# A minibinder against an Enterococcus fructose-subfamily PTS IIA component

The starting design is a 70-residue minibinder that rests its second and third helices against the target, the IIA component of a fructose-subfamily phosphotransferase system (PTS) from Enterococcus.

Starting design: ESLLEQAIREYKELTERVKEKNPEVAKIADDLLDDIKEEIEENGDDDKFDEKFVIKILFFVIDYMPEILN

Target: MITEEYIFVDSLLKNKAEALSFLAKESKRQGDATNVSEVEAAFILREEQGSTGMMDGFAIPHAKSSVIRRPFISVIKLREAIDWDSLDGQKIHTIIAMFIPENEAGTTHLTILSQVARMLMKEEFKKAIQAATSKTAVLQAMNQYLEGN

Modelled complex:
Amino acid sequence: MITEEYIFVDSLLKNKAEALSFLAKESKRQGDATNVSEVEAAFILREEQGSTGMMDGFAIPHAKSSVIRRPFISVIKLREAIDWDSLDGQKIHTIIAMFIPENEAGTTHLTILSQVARMLMKEEFKKAIQAATSKTAVLQAMNQYLEGN
Amino acid sequence: ESLLEQAIREYKELTERVKEKNPEVAKIADDLLDDIKEEIEENGDDDKFDEKFVIKILFFVIDYMPEILN
Repeated sequence: MITEEYIFVDSLLKNKAEALSFLAKESKRQGDATNVSEVEAAFILREEQGSTGMMDGFAIPHAKSSVIRRPFISVIKLREAIDWDSLDGQKIHTIIAMFIPENEAGTTHLTILSQVARMLMKEEFKKAIQAATSKTAVLQAMNQYLEGN
Repeated sequence: ESLLEQAIREYKELTERVKEKNPEVAKIADDLLDDIKEEIEENGDDDKFDEKFVIKILFFVIDYMPEILN
């Protein structure tokens, strides 16, 4: 569900649009999506239905599209926090992005969202991800709360 | 009749409607709600618990469920 190839630390992205564009480009560059513009549009469409900015500096953007080849999660830890219209007004320092193929069974989207929601309910996870400075440390924190890794 | 209580009620009602068409999705939704209720019970007396986050997650799922019914 997540690998170090989709974990980015110390990233300098200026705003939400740039972060979503980066995620879309990476999904194609790594061979998991077939069209950048379609993935980017799927992220934007979801954001327009309600901001994915959460609490404590986390955002959980997600894209459902027919051009996404498999379900997966990407994590970006930002060097400088950016605005994401979050629930508590805090800028976002950590992005947990979800990619969902449109032709997957209806359970895939809810399963992934449920796993991410459970992570964000745990203070020990939020502390571990905030303290992590390497892809390996981020992956270790994620693996404690994800099934199938 | 707090916003949290409303969100839980709507979540349960929608999960029951989904159950006949997609029992696997209903089980995932029920299990998530059980975990949320456990977190509320463990941390509800401690105002460090973030009710706004839980409400947002519940409504994310509520908004997603109609796609499954279609």

Binder helix 2 follows the target helix running from Gly106 to Met121. Binder helix 3 touches that helix too, and covers the target loop around Met54 and Met55. All structures here are predicted, and each effect comes from comparing computed interfaces, with nothing measured.

Variant 1. V25S replaces a valine in binder helix 2 that lies against target Gly106 and Thr107. Predicted affinity is much higher than for the starting design, and this becomes the running best. Ser25 forms a hydrogen bond with target Thr107, while binder Ile28 shifts from Thr107 to target Thr111. A small hydroxyl side chain probably suits this polar spot better than valine's methyl groups.

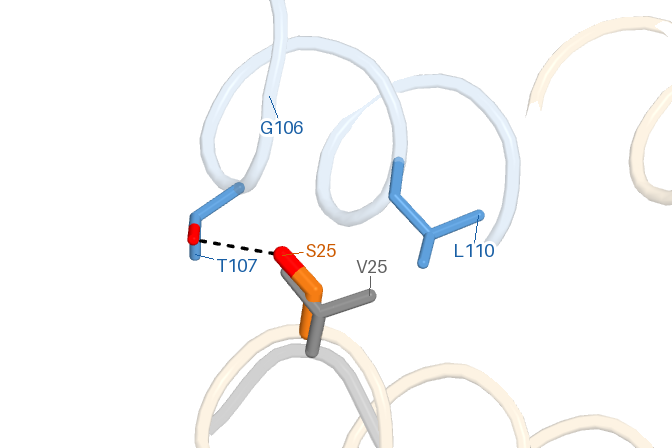
V25S beside target Gly106, Thr107 and Leu110, with the old side chain gray, the new one orange and target residues blue. Only one of the repeated predictions is pictured each time, with dashes for its possible hydrogen bonds; only those that persist from model to model count as bonds in the text.

Variant 2. A29M/L32E/F53V/I68H alters both contact helices. Binder Leu32 sits against target Ser114 and Arg118, and binder Phe53 against target Met54, Met55, Leu120 and Met121. Binder Ala29 and Ile68 only graze target Leu110 and Gly106, respectively. The calculation strongly disfavors the set and cannot place the binder reliably. Shrinking Phe53 or charging position 32 could each cost hydrophobic packing, but their effects cannot be separated from the others.

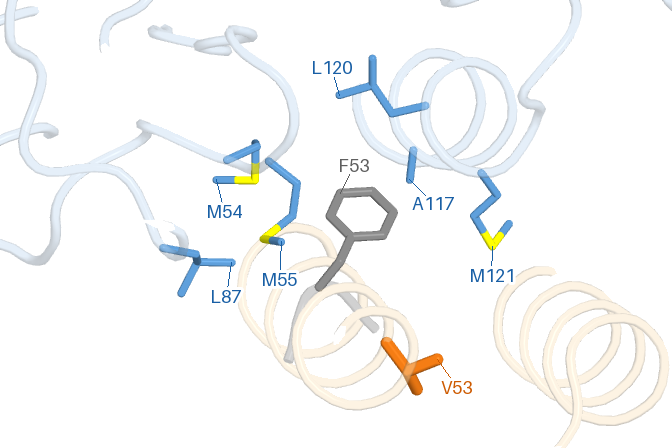
F53V overlaid on the earlier design's pose, with target Met54, Met55, Leu120 and Met121.

Variant 3. In E24T/S25W/I28W/K56L, the original Glu24 and Ser25 meet target Thr107, and Ile28 meets target Leu110 and Thr111. Binder Lys56 lies along target Met54 and Leu87 and hydrogen-bonds to the backbone of Ser51 and Gly53. Together the mutations are expected to hurt badly. No dependable arrangement emerges, so crowding by the tryptophans and loss of hydrogen bonds are only possible causes.

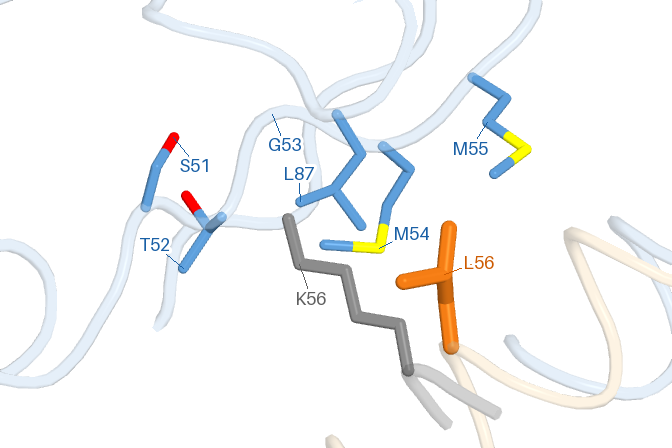
K56L with target Ser51, Gly53, Met54 and Leu87.

Variant 4. I28N puts a polar amide in place of the helix 2 isoleucine that contacts target Leu110 and Thr111. Predicted affinity is lower than for the running best. Asn28 merely brushes target Thr111 and Arg118. Binder Phe60 and Tyr64 gain contact with target His62, but Tyr64 loses its bonds to the target backbone and binder Glu24 leaves Thr107. Asparagine is probably a poor partner for the hydrophobic Leu110.

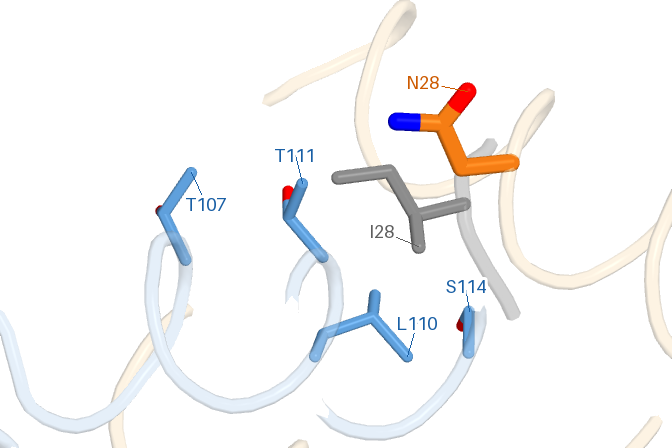
I28N with target Thr107, Leu110, Thr111 and Ser114.

Variant 5. L32I exchanges the helix 2 leucine next to target Ser114 and Arg118 for its isomer. This mutation is strongly disfavored by the calculation, and the binder's placement becomes uncertain. There are no contacts to interpret, but isoleucine branches closer to the backbone, which suggests that shape matters here as well as hydrophobicity.

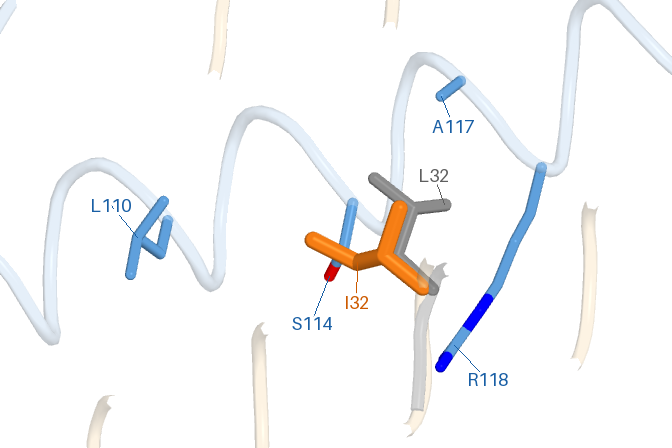
L32I with target Leu110, Ser114, Ala117 and Arg118.

Variant 6. D31L removes a helix 2 aspartate that has only marginal contact with target Arg118. Predicted affinity is far lower, and no reliable complex is obtained. So slight a contact does not explain the drop, although a negative charge near the arginine may be useful even at a distance.

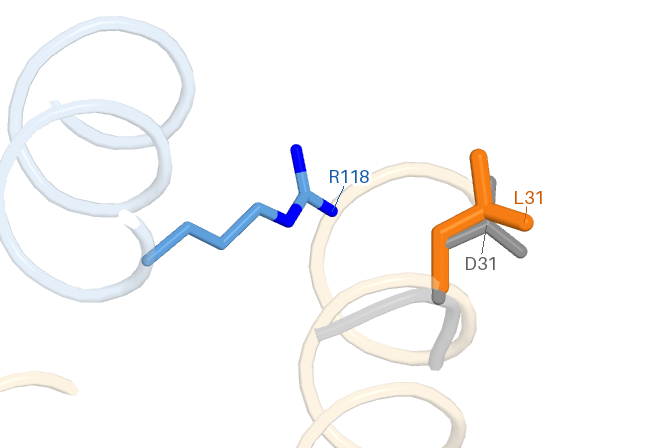
D31L with target Arg118.

Variant 7. K52R changes a helix 3 lysine that just reaches target Leu87. The mutation is expected to help, and it joins V25S in the running best. Arg52 rests on Leu87 and hydrogen-bonds to its backbone, and binder Ile57 picks up target Met54. Arginine keeps the positive charge, and its longer reach and broad guanidinium group probably make the backbone easier to engage.

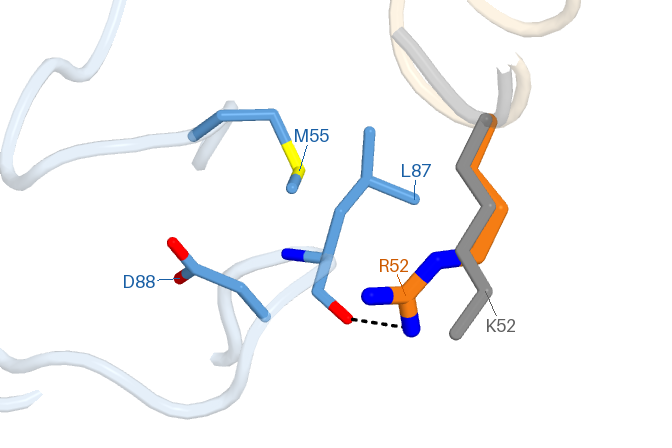
K52R with target Met55, Leu87 and Asp88.

Variant 8. E67V replaces the glutamate near the end of helix 3 that forms a salt bridge with target Lys64. Predicted affinity is about the same, so the running best keeps Glu67. Val67 skims target Ala105, and binder Tyr64 gains a hydrogen bond to target His109. Either the salt bridge contributes little or the new bond offsets its loss.

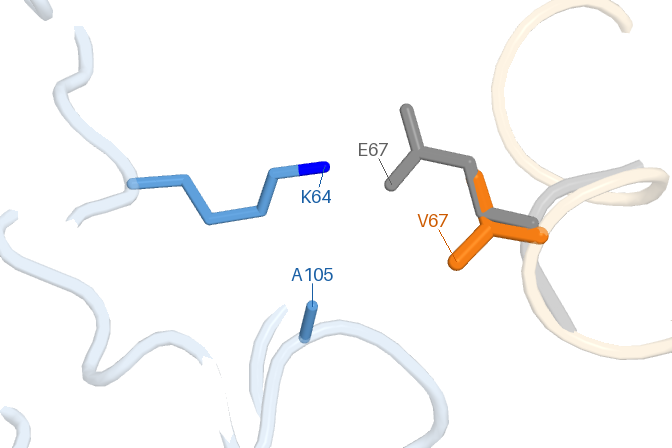
E67V with target Lys64 and Ala105.

Variant 9. I28F introduces an aromatic ring where the binder's isoleucine meets target Leu110 and Thr111. It is expected to hurt considerably. Phe28 contacts target Thr111 and Gln115 and no longer covers Leu110. Some packing is gained elsewhere, but binder Glu24 and Ser25 lose target Thr107, and binder Tyr64 loses its bond to target Gly106. The larger ring seems to displace the binder from the start of the target helix.

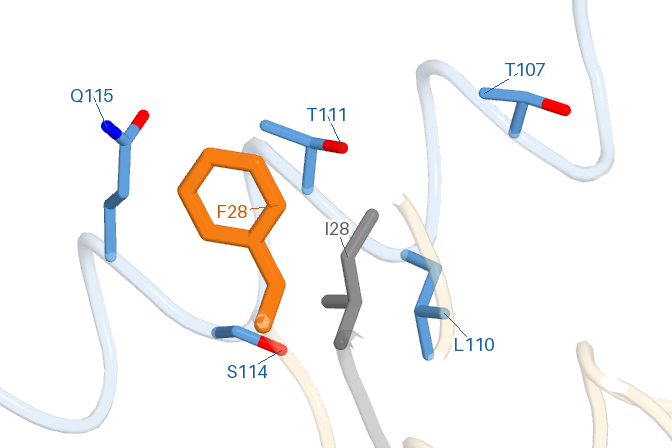
I28F with target Thr107, Leu110, Thr111 and Gln115.

Variant 10. N22D/L32D/E39F/R52Q spans a binder loop and both contact helices. Asn22 lightly touches target Thr107, Leu32 meets target Ser114 and Arg118, Glu39 lies against target Met121, and Arg52 bonds to the backbone of target Leu87. The combination has much lower predicted affinity and no trustworthy docked position. Losing Leu32 and Arg52 is a plausible cause given variants 5 and 7, but no mutation is isolated here.

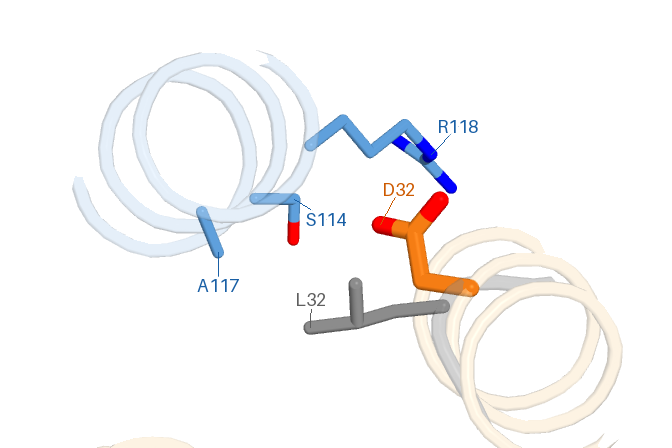
L32D overlaid on the earlier design's pose, with target Ser114, Ala117 and Arg118.

Variant 11. L32Y places tyrosine at the binder position facing target Ser114 and Arg118. The calculation disfavors it by a wide margin. Tyr32 keeps Ser114 but trades Arg118 for target Ala117. Despite gains that include a salt bridge from binder Glu39 to target Lys122, binder Ile28, Arg52 and Ile57 lose packing against target Thr111, Leu87 and Met54, respectively. As with L32I, the likely problem is a poorer fit than leucine's, here disturbing both helices.

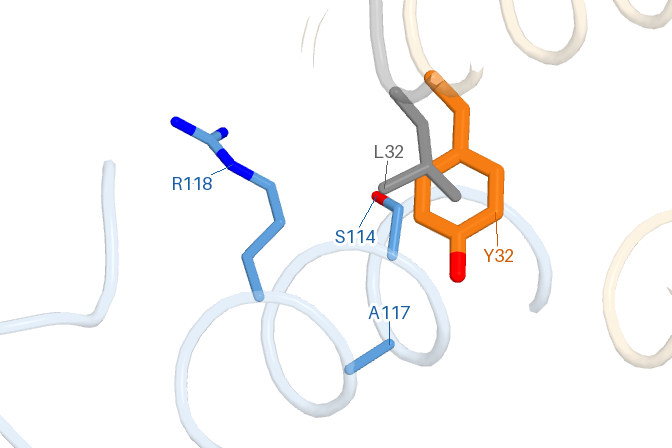
L32Y with target Ser114, Ala117 and Arg118.

Variant 12. Y64L replaces a helix 3 tyrosine that contacts target Ala105, Gly106 and His109 and hydrogen-bonds to the backbone of the first two. Predicted affinity is higher, and the mutation enters the running best. Leu64 gives up those bonds and settles against target His109 and Leu110. Compact hydrophobic packing may be worth more here than hydrogen bonds that must compete with water.

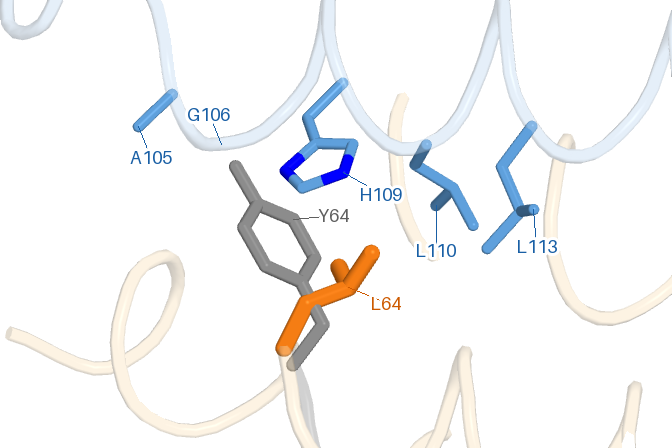
Y64L with target Ala105, Gly106, His109 and Leu110.

Variant 13. K48M changes a helix 3 lysine that has no persistent contact with the target. The calculation is essentially indifferent, and the mutation is not kept. Met48 finds no lasting partner either, which probably explains the neutral result.

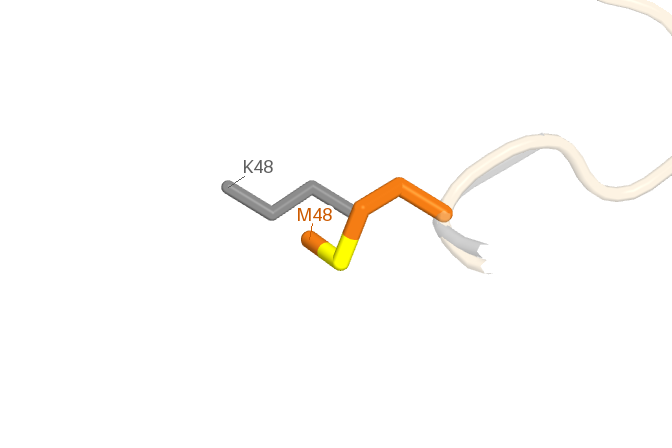
K48M, with no target residue near enough to be drawn.

Variant 14. F60M replaces the helix 3 ring surrounded by target Arg46, Thr52, Met54, Ile60, His62 and Leu113. Predicted affinity hardly changes, and the running best stays as it is. Met60 retains target Met54, Ile60 and Leu113, while binder Lys56 loses its bond to the backbone of target Gly53. The hydrophobic part of this pocket appears to matter most, and either side chain can reach it.

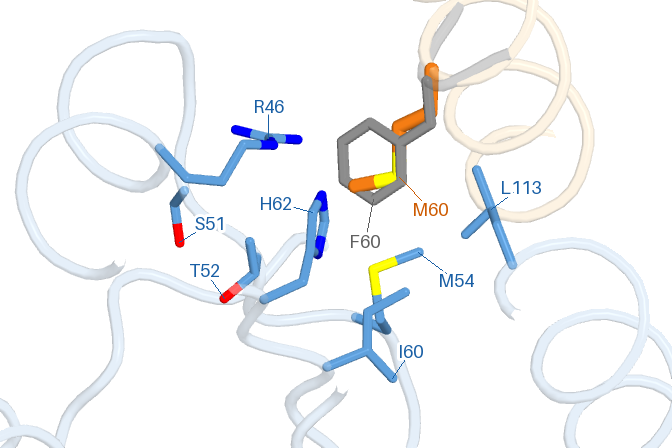
F60M with target Arg46, Met54, Ile60, His62 and Leu113.

Variant 15. F49K/D50L/F60M/P66E combines that same pocket mutation with three more in helix 3. Binder Asp50 lies against target Met55, while Phe49 and Pro66 make no consistent contact. The set is favored by the calculation and becomes the running best. Lys49 meets target Met55 and forms a salt bridge with target Asp56, Leu50 grazes target Met121, Met60 sits as in variant 14, and Glu66 has no regular partner. Binder Glu39 gains a salt bridge to target Lys122, although binder Arg52, Lys56 and Ile57 lose some contact. Since F60M alone is neutral, the new charge pairs are a plausible source of the gain, but no single mutation can be credited.

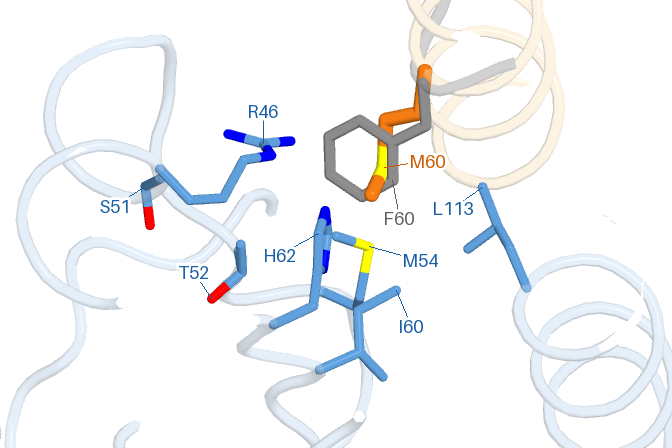
F60M, one of this variant's mutations, with target Arg46, Met54, Ile60, His62 and Leu113.

Variant 16. E51I swaps a helix 3 glutamate without a stable target contact for isoleucine. It is expected neither to help nor to hurt and is not carried forward. Ile51 also stays out of the interface, the likely reason for the result, although binder Met60 loses touch with target Met54.

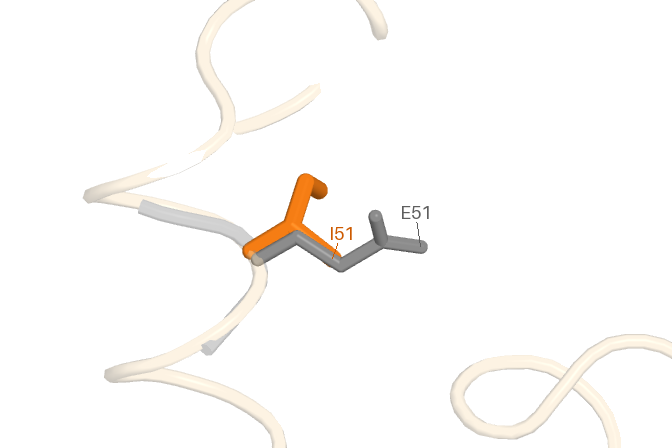
E51I, with no target residue close enough to show.

The best design overall is variant 15, which carries V25S/F49K/D50L/K52R/F60M/Y64L/P66E. Its predicted affinity is much higher than that of the starting design, and its interface is modelled with confidence.

Final design: ESLLEQAIREYKELTERVKEKNPESAKIADDLLDDIKEEIEENGDDDKKLERFVIKILFMVIDLMEEILN

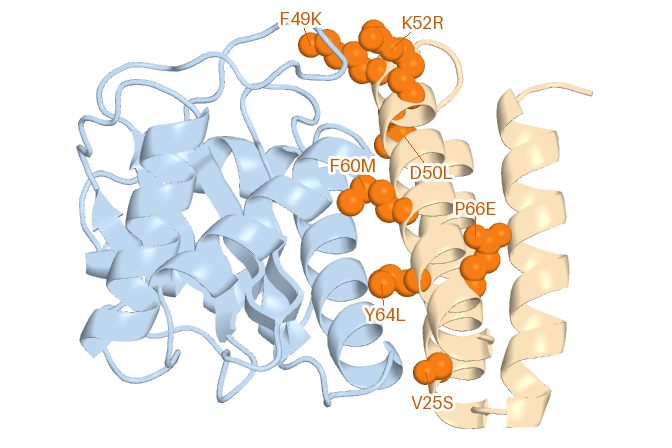
The whole final complex, with the target pale blue, the binder pale orange and side chains that differ from the start as orange spheres.

The predictions favor a hydrophobic center with closely fitted side chains. On binder helix 2, that means Ile28 against target Leu110 and Thr111, and Leu32 against target Ser114 and Arg118. On helix 3, it means phenylalanine or methionine at 60 for target Met54, Ile60 and Leu113, and leucine at 64 beside target His109 and Leu110. Binder Phe53 covers the target's methionine-rich patch and binder Lys56 bonds to the neighboring loop backbone, though neither is tested alone.

Around that center, the predictions favor polar groups with a partner in reach: serine at 25 for target Thr107 and arginine at 52 for the backbone of target Leu87. Binder Asp35, Glu39 and Lys49 pair with target Arg118, Lys122 and Asp56, respectively, but their individual worth is unknown. The changes tried at binder positions 48, 51 and 67 make little difference. The calculation argues against a polar or aromatic residue at 28, any tested substitute for leucine at 32, and leucine in place of Asp31.